The nanobody covers a mostly helical face of a bacterial MerR-family DNA-binding transcriptional regulator, along with a neighbouring loop.

Target sequence: MNMKKFSDLVGLSSYTLRYYEKIGLLKHVQRNSSGHRVYSNRDIDWINFIKRLKDTGMPLEEIQKYASLRDIGAQTRADRQALLEKHREKLKQHIQQQVEHLDALEVKIDLYKSGKVS

Starting nanobody (VHH) sequence: DVQLVESGGGLVQAGGSLGLSCAASGTSSDEIIVGWYRQAPGKQREMVATSMDESGTVYADSAKGRFTISRDNAKNTVYLQMNSLKPEDTAVYYCNYDEETEDGDFDEYWGQGTQVTVSS

Modelled complex:
């Protein structure tokens, strides 16, 4: 599929996709006989995975490292797993903090509801 | 047709600062990816900074904290402010534009380059 269709499918602008290519997040983009970029279902799966890492707060530098390791091949599987495990632990800590913030907010709201706030 | 002209290169002492400019003509698109690359003798060209918009900027590890890319859309000009320069920053610096085509793909444009030499 062409860049316009791929952009629509993955929900990213063509500018974001080209930017991802330039910074190494999207590698080995194929071209047709006319020289236009073409994308596959594998590229869809990859971009959706990158979006999830970004949305869960993985730093861009770490996402670039993961992409570089993936491009090397199967010999980096353990290194890639370790990166994701480290991200998981950071994400767990962030979620716990947000739960604690929500609990504190609920207490404050309850004070308003009970008329204990001046 | 897009044309890019770099300027601001020269000789500077280690620890010094230098500001590069890249004037563009032949484009009026707001949706442009801009960047700076460099090539030292006998080495491959490497990315220094790439910027999509105000929220999408990436620097090479060698440039982080020392170099700043910026742009002035009213002047069609991209800048690279280089501080705390080191001899290993010696290279030809190129500006780079990616502009969206009518087909929704991208064409890439390069300037002629400007020499930066950092002496110890």
């Amino acid at each position: 599929m062409n860049m316009k269709k791929f952009s629509d499918l993955v929900g990213l602008s063509s500018y974001t996709l080209r930017y991802y290519e330039k910074i190494g997040l999207l590698k080995h983009v194929q071209r047709n006989s006319s020289g236009h970029r073409v994308y596959s279902n594998r590229d869809i799966d990859w971009i959706n995975f990158i979006k999830r890492l970004k949305d869960t707060g993985m730093p861009l530098e770490e996402i670039q490292k993961y992409a570089s390791l993936r491009d090397i091949g199967a010999q980096t599987r353990a290194d890639r797993q370790a990166l994701l495990e480290k991200h998981r632990e950071k994400l767990k800590q962030h979620i716990q903090q947000q739960v604690e913030h929500l609990d504190a907010l609920e207490v404050k709201i309850d004070l308003y509801k009970s008329g204990k706030v001046s | 047709d897009v044309q890019l002209v770099e300027s601001g290169g020269g000789l500077v002492q280690a620890g010094g600062s230098l500001g590069l400019s890249c004037a563009a003509s032949g484009t009026s698109s707001d949706e442009i990816i801009v960047g700076w690359y460099r090539q030292a003798p006998g080495k491959q060209r490497e990315m220094v900074a790439t910027s999509m918009d105000e929220s999408g900027t990436v620097y090479a590890d060698s440039a982080k904290g020392r170099f700043t890319i910026s742009r002035d859309n009213a002047k069609n000009t991209v800048y690279l402010q280089m501080n705390s320069l080191k001899p290993e920053d010696t290279a030809v610096y190129y500006c780079n534009y990616d502009e969206e085509t009518e087909d929704g793909d991208f064409d890439e444009y390069w300037g002629q380059g400007t020499q930066v030499t950092v002496s110890s």

On the target, Y15 and Y19 lie beside the basic R18 and K22, with I23, L60 and E61 to one side and the loop bearing H36 and R37 to the other. Numbering is sequential along each chain and follows no antibody scheme. All structures and binding effects here are computed, not measured. Each round mutates the reference, the best binder up to that point.

## Round 1: E31G and F106Y

The binder's E31, in CDR1, rests against target Y15 and makes a backbone hydrogen bond to it, while F106 in CDR3 contacts target M3, S14, Y15 and R18. The predicted affinity conferred by E31G with F106Y trails that of the reference. The variant has no reliable pose, so neither mutation can be singled out.

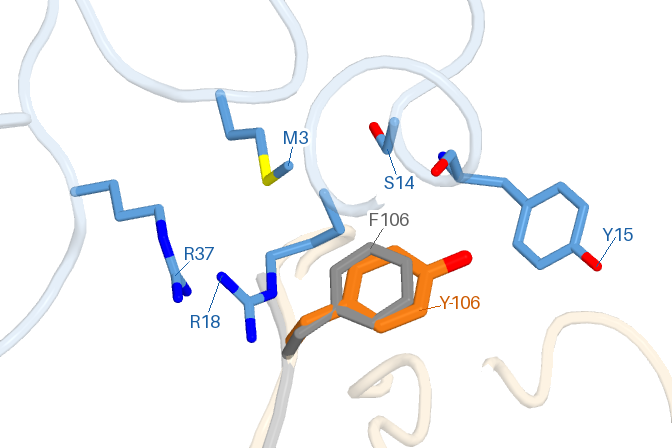
F106Y near target M3, S14, Y15, R18 and R37, with the old side chain gray, the new one orange and the target's residues blue. In every panel, a dashed line is a polar contact in that particular model; only those that persist from model to model count as bonds in the text.

## Round 2: I32M and T50Q

The binder's I32 only grazes target Y15, whereas T50 in CDR2 sits against target Y19, K22 and I23. In silico, affinity with I32M and T50Q falls far below the reference. No trustworthy pose emerges. A long, polar glutamine may fit poorly in threonine's space, though the methionine could also contribute.

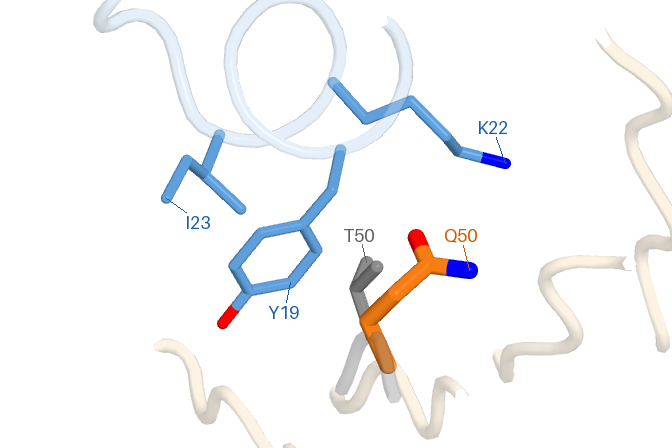
T50Q, laid onto the reference pose, with target Y19, K22 and I23.

## Round 3: M52K

The binder's M52, in CDR2, lies across target Y15, T16 and Y19. The M52K variant is predicted to be about as able to bind as the reference, and is not kept. Lysine still contacts both tyrosines and adds a backbone hydrogen bond to Y15, but leaves T16, and binder E100 loses its hydrogen bond to target S14. Lysine's aliphatic stem probably substitutes for methionine.

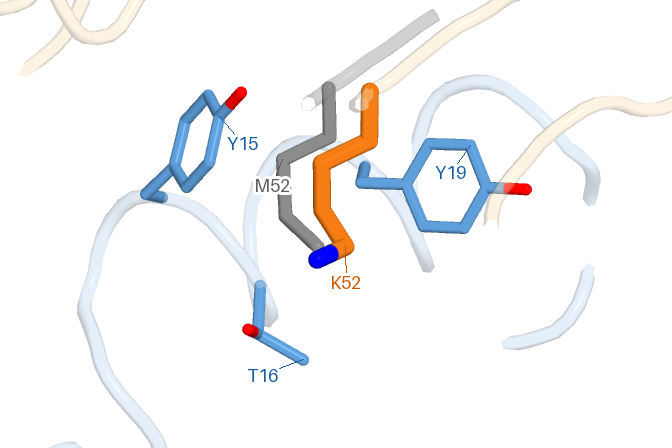
M52K with target Y15, T16 and Y19.

## Round 4: D105Y

The binder's D105, in CDR3, forms a salt bridge with target R37 and hydrogen-bonds to its backbone. D105Y and the reference are expected to bind about equally, so aspartate stays. Tyrosine gives up R37 and leans on target H36 instead, which may offset the lost polar contacts.

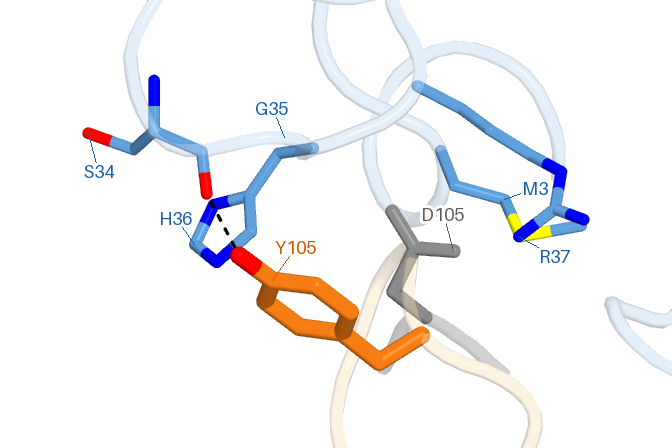
D105Y with target M3, S34, G35, H36 and R37.

## Round 5: G104D

The binder's G104, in CDR3, only brushes target M3 and S14. The computed affinity conferred by G104D roughly equals that of the reference, which stands. Aspartate reaches target K4 but forms no salt bridge, so the complementary charge seems to add little.

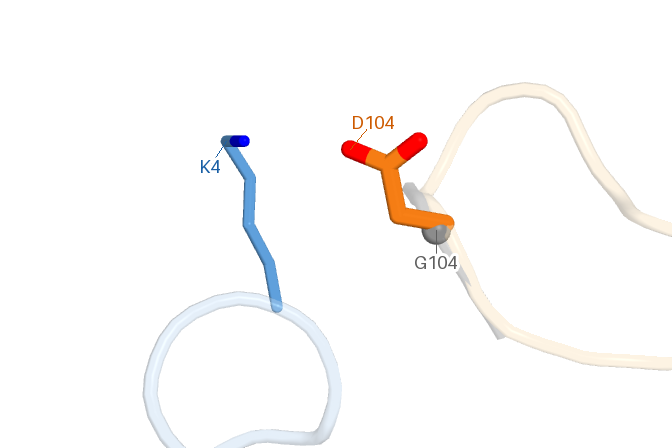
G104D with target K4.

## Round 6: I33E and M52H

The binder's I33, in CDR1, nestles among target Y15, R18, Y19 and K22, and M52 covers Y15, T16 and Y19. In silico, affinity with I33E and M52H declines sharply relative to the reference. The model cannot place this variant with confidence. Replacing both hydrophobic side chains with polar ones plausibly spoils the packing against the tyrosines, even with basic residues near the glutamate.

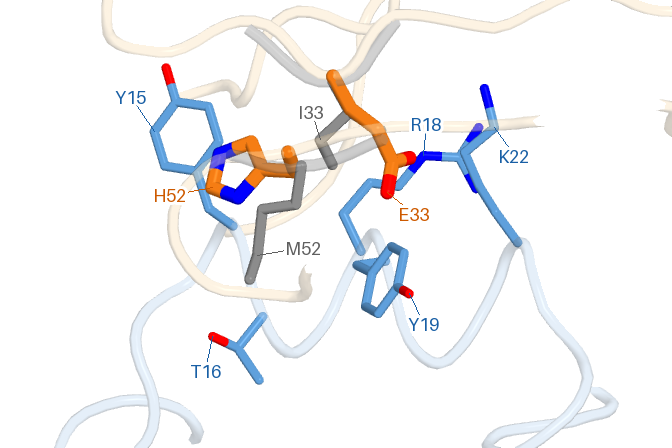
I33E and M52H, laid onto the reference pose, with target Y15, T16, R18, Y19 and K22.

## Round 7: N96Y

The binder's N96, at the base of CDR3, hydrogen-bonds to target K22. N96Y is predicted to leave the binder less able to bind. Tyrosine touches K22 without that bond, and binder D98 loses its salt bridge to the same lysine. Despite new backbone hydrogen bonds elsewhere, the ring probably costs more by displacing K22's polar partners.

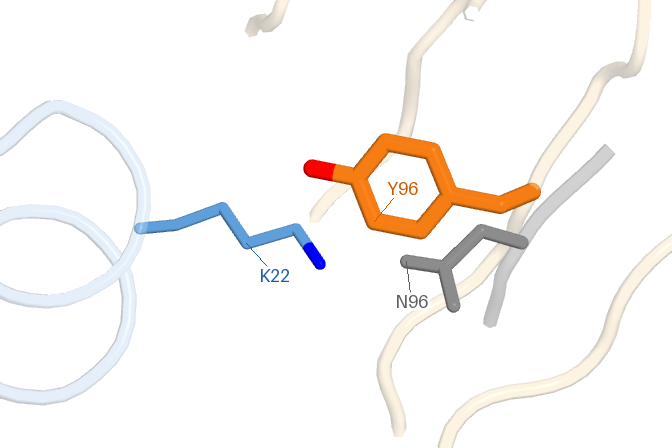
N96Y with target K22.

## Round 8: E31K and V58F

The binder's E31 contacts target Y15, and V58 in CDR2 meets target I23 and L60. With E31K and V58F, the variant is expected to bind tighter, and it becomes the reference. Lysine keeps the Y15 contacts, while phenylalanine extends valine's reach to target Y19, E61 and Q64. Binder D61 also no longer sits close to the like-charged target E61. Fuller coverage of this hydrophobic patch is a likely reason, but the mutations are not tested separately.

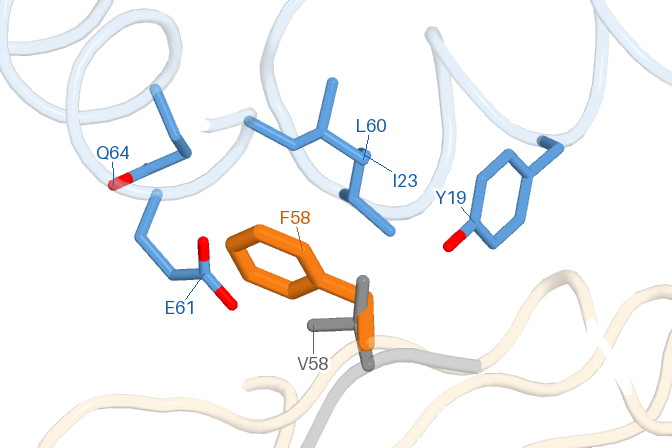
V58F with target Y19, I23, L60, E61 and Q64.

## Round 9: F58I and D98N

The binder's F58 spans target Y19, I23, L60, E61 and Q64, and D98 in CDR3 forms salt bridges with target R18 and K22. The predicted affinity conferred by F58I with D98N trails the reference by a wide margin. Isoleucine reaches only Y19 and I23, and asparagine retains just a hydrogen bond to R18. Binder I33 and T50 also slip off Y19. Lost packing and lost charge pairing probably both matter.

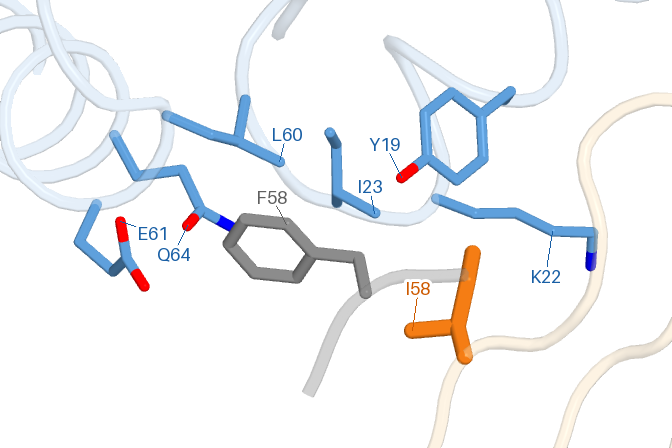
F58I with target Y19, K22, I23, L60, E61 and Q64.

## Round 10: S28L and M52K

The binder's S28, in CDR1, has no steady contact with the target, and M52 rests on target Y15 and Y19. In silico, affinity with S28L and M52K is on par with the reference, so neither is kept. Leucine stays clear of the target and lysine again covers both tyrosines. Binder E108 gains salt bridges to target R31 and R37, with no evident net benefit.

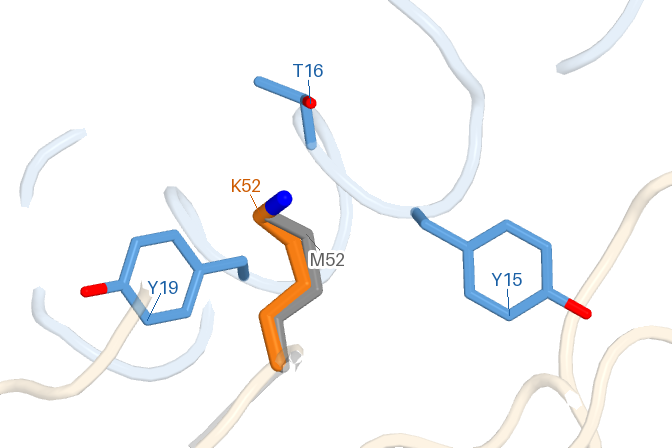
M52K with target Y15, T16 and Y19.

## Round 11: G56S and D105E

The binder's G56, in CDR2, skims target Y19, and D105 pairs with target R37. G56S with D105E is predicted to leave the binder better able to bind, and both go into the reference. Serine settles against Y19. Glutamate keeps the salt bridge and the hydrogen bond to R37's backbone while also contacting target H36. Its extra methylene may let it engage both loop residues, though this round cannot divide the credit.

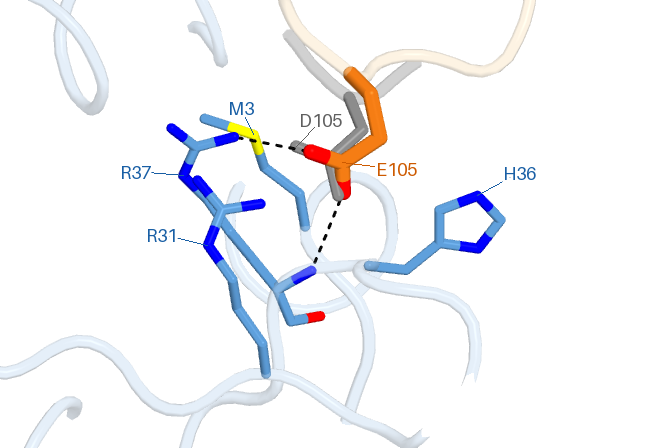
D105E with target M3, R31, H36 and R37.

## Round 12: T57D and E108Y

The binder's T57, in CDR2, makes a backbone hydrogen bond to target Y19, and E108 in CDR3 forms salt bridges with target R18 and K22. With T57D and E108Y, the variant is expected to bind more weakly than the reference. Aspartate hardly meets Y19, and tyrosine trades the salt bridges for contact with R18 and a hydrogen bond to target R37. Removing an acid from this basic patch is a plausible cost, as is the change at Y19.

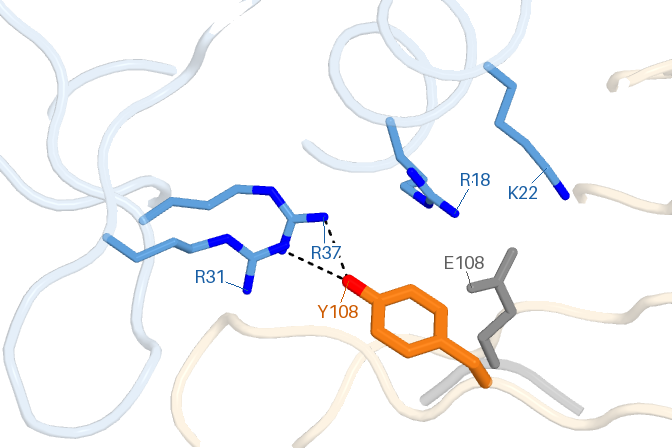
E108Y with target R18, K22, R31 and R37.

## Round 13: F58I and G104D

The binder's F58 covers the patch around target I23 and L60 and reaches Y19, while G104 grazes target M3. The computed affinity conferred by F58I with G104D trails that of the reference. Isoleucine holds most of the patch but loses Y19, and aspartate again touches target K4. Since G104D alone was neutral in an earlier background, the loss of the aromatic ring is the likelier cause.

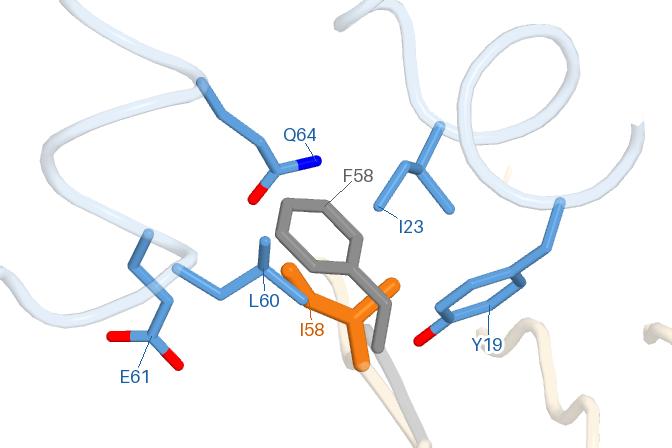
F58I with target Y19, I23, L60, E61 and Q64.

## Round 14: F106G

The binder's F106 lies against target M3, S14, Y15 and R18. In silico, the F106G variant's affinity improves over the reference, which it replaces. Glycine makes almost no contact, but binder E100 gains a salt bridge to R18 and E102 a backbone hydrogen bond to target K4. Some contacts lapse, including binder E108's salt bridge to R18. Removing the ring may let CDR3 settle more favorably around that arginine.

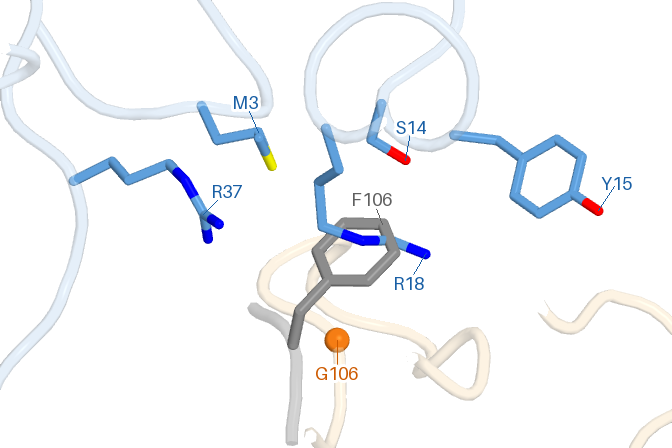
F106G with target M3, S14, Y15, R18 and R37.

## Round 15: S51D and E99I

The binder's S51, in CDR2, and E99, in CDR3, only brush target Y19 and R18, respectively. S51D with E99I is predicted to leave the binder about as able to bind, and the reference is unchanged. Aspartate makes no lasting contact and isoleucine remains at the fringe of R18, suggesting that neither position bears much of the interface.

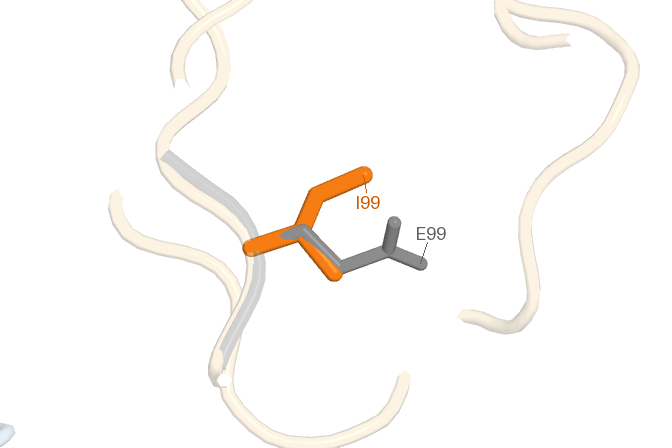
E99I, with no target residue close enough to be drawn.

## Round 16: M52F and D98Q

The binder's M52 contacts target Y15 and Y19, and D98 pairs with target R18 and K22. With M52F and D98Q, the variant is expected to bind far more weakly than the reference. Phenylalanine keeps methionine's contacts and adds target T16. Glutamine still touches both basic residues and hydrogen-bonds to R18, but cannot form salt bridges. The missing charge is the likelier cause, although the ring may also disturb its neighbours, as binder S56 leaves Y19.

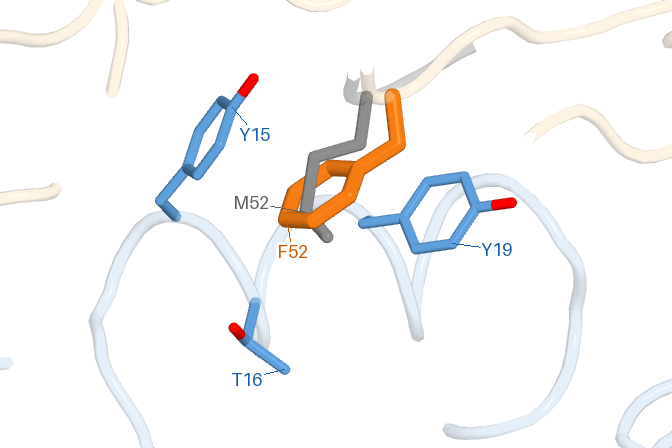
M52F with target Y15, T16 and Y19.

## Round 17: I33F and D98E

The binder's I33 sits among target Y15, R18, Y19 and K22, with D98 also engaging R18 and K22. The predicted affinity conferred by I33F with D98E falls far short of the reference. Phenylalanine meets the same residues and glutamate keeps the salt bridges, yet binder T50 loses Y19 and K22, and I32 loses its backbone hydrogen bond to Y15. The larger side chains may wedge the surfaces apart, so charge alone appears insufficient here.

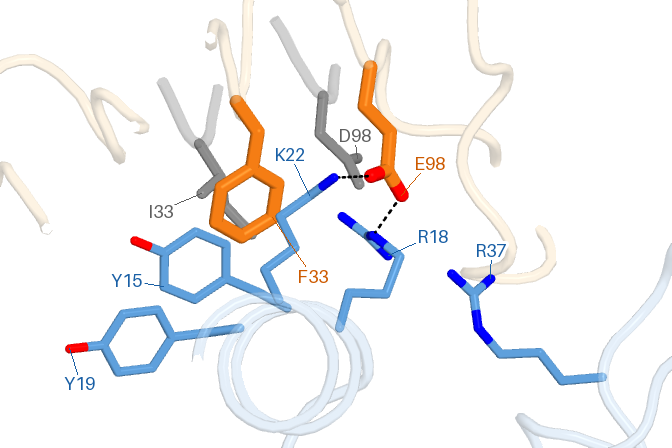
I33F and D98E with target Y15, R18, Y19, K22 and R37.

## Round 18: E105P

The binder's E105 touches target H36 and holds R37 through a salt bridge and backbone hydrogen bonds. In silico, the E105P variant's affinity drops steeply relative to the reference. Proline abandons that loop for target M3 and R18, and binder E102 and G104 lose their backbone hydrogen bonds to target K4 and R18. Since tyrosine was tolerated here earlier, proline's constrained backbone probably adds to the cost of losing the charge.

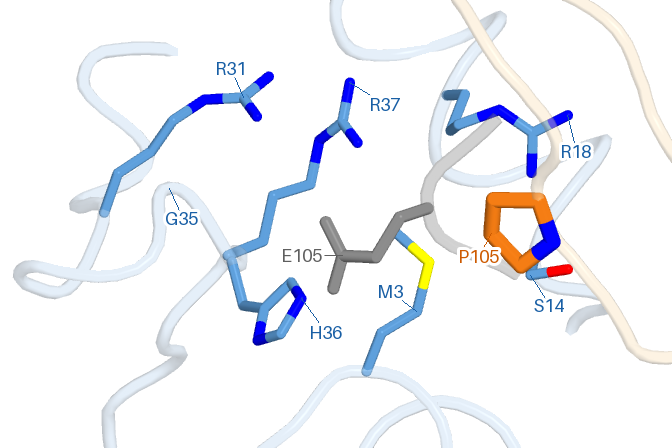
E105P with target M3, S14, R18, R31, G35, H36 and R37.

## Round 19: E105D

The binder's E105, engaging target H36 and R37, reverts to its starting residue. E105D is predicted to leave the binder less able to bind. Aspartate keeps the R37 salt bridge but no longer contacts H36, and binder E102 loses its bond to target K4. With the charge unchanged, this single mutation suggests that glutamate's reach matters.

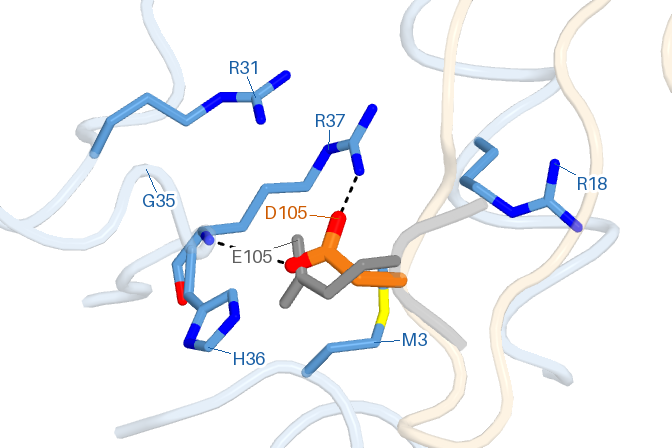
E105D with target M3, R18, R31, G35, H36 and R37.

## The resulting design

The best design is the round 14 reference, carrying E31K, G56S, V58F, D105E and F106G. It is predicted to bind far better than the start, with a moderately confident interface.

Final sequence: DVQLVESGGGLVQAGGSLGLSCAASGTSSDKIIVGWYRQAPGKQREMVATSMDESSTFYADSAKGRFTISRDNAKNTVYLQMNSLKPEDTAVYYCNYDEETEDGEGDEYWGQGTQVTVSS

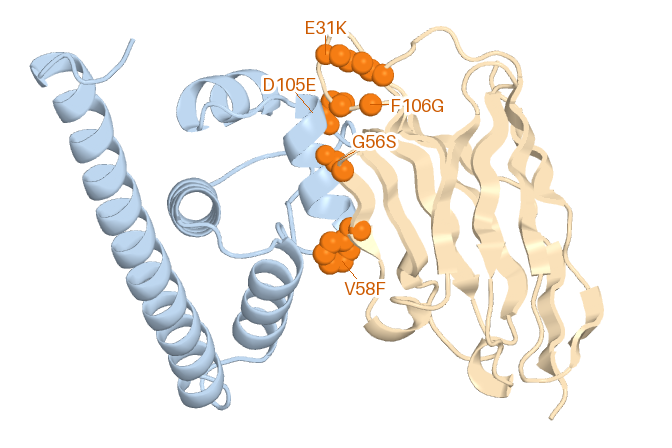
The whole final complex, with the target pale blue, the binder pale orange and side chains that differ from the start as orange spheres.

## What the target wants

The predictions favor a close fit around target Y15 and Y19, supplied by the binder's compact I33 and T50 and a long, flexible side chain at 52, either methionine or lysine. They also favor an aromatic at binder 58 over target I23 and L60. Binder K31 and S56 border the tyrosines, but neither is tested alone.

For target R18 and K22, the predictions favor binder D98, supported by N96, E100 and E108. Every variant replacing D98 fares far worse, though each carries a second mutation. In CDR3, glutamate at 105 best suits target H36 and R37, and glycine at 106 is preferred to phenylalanine.

The predictions argue against a ring at binder 96 and proline at 105 and, on the weaker evidence of paired mutations, against extra bulk at 33 or 50, a charge at 33, and removing the acid at 108.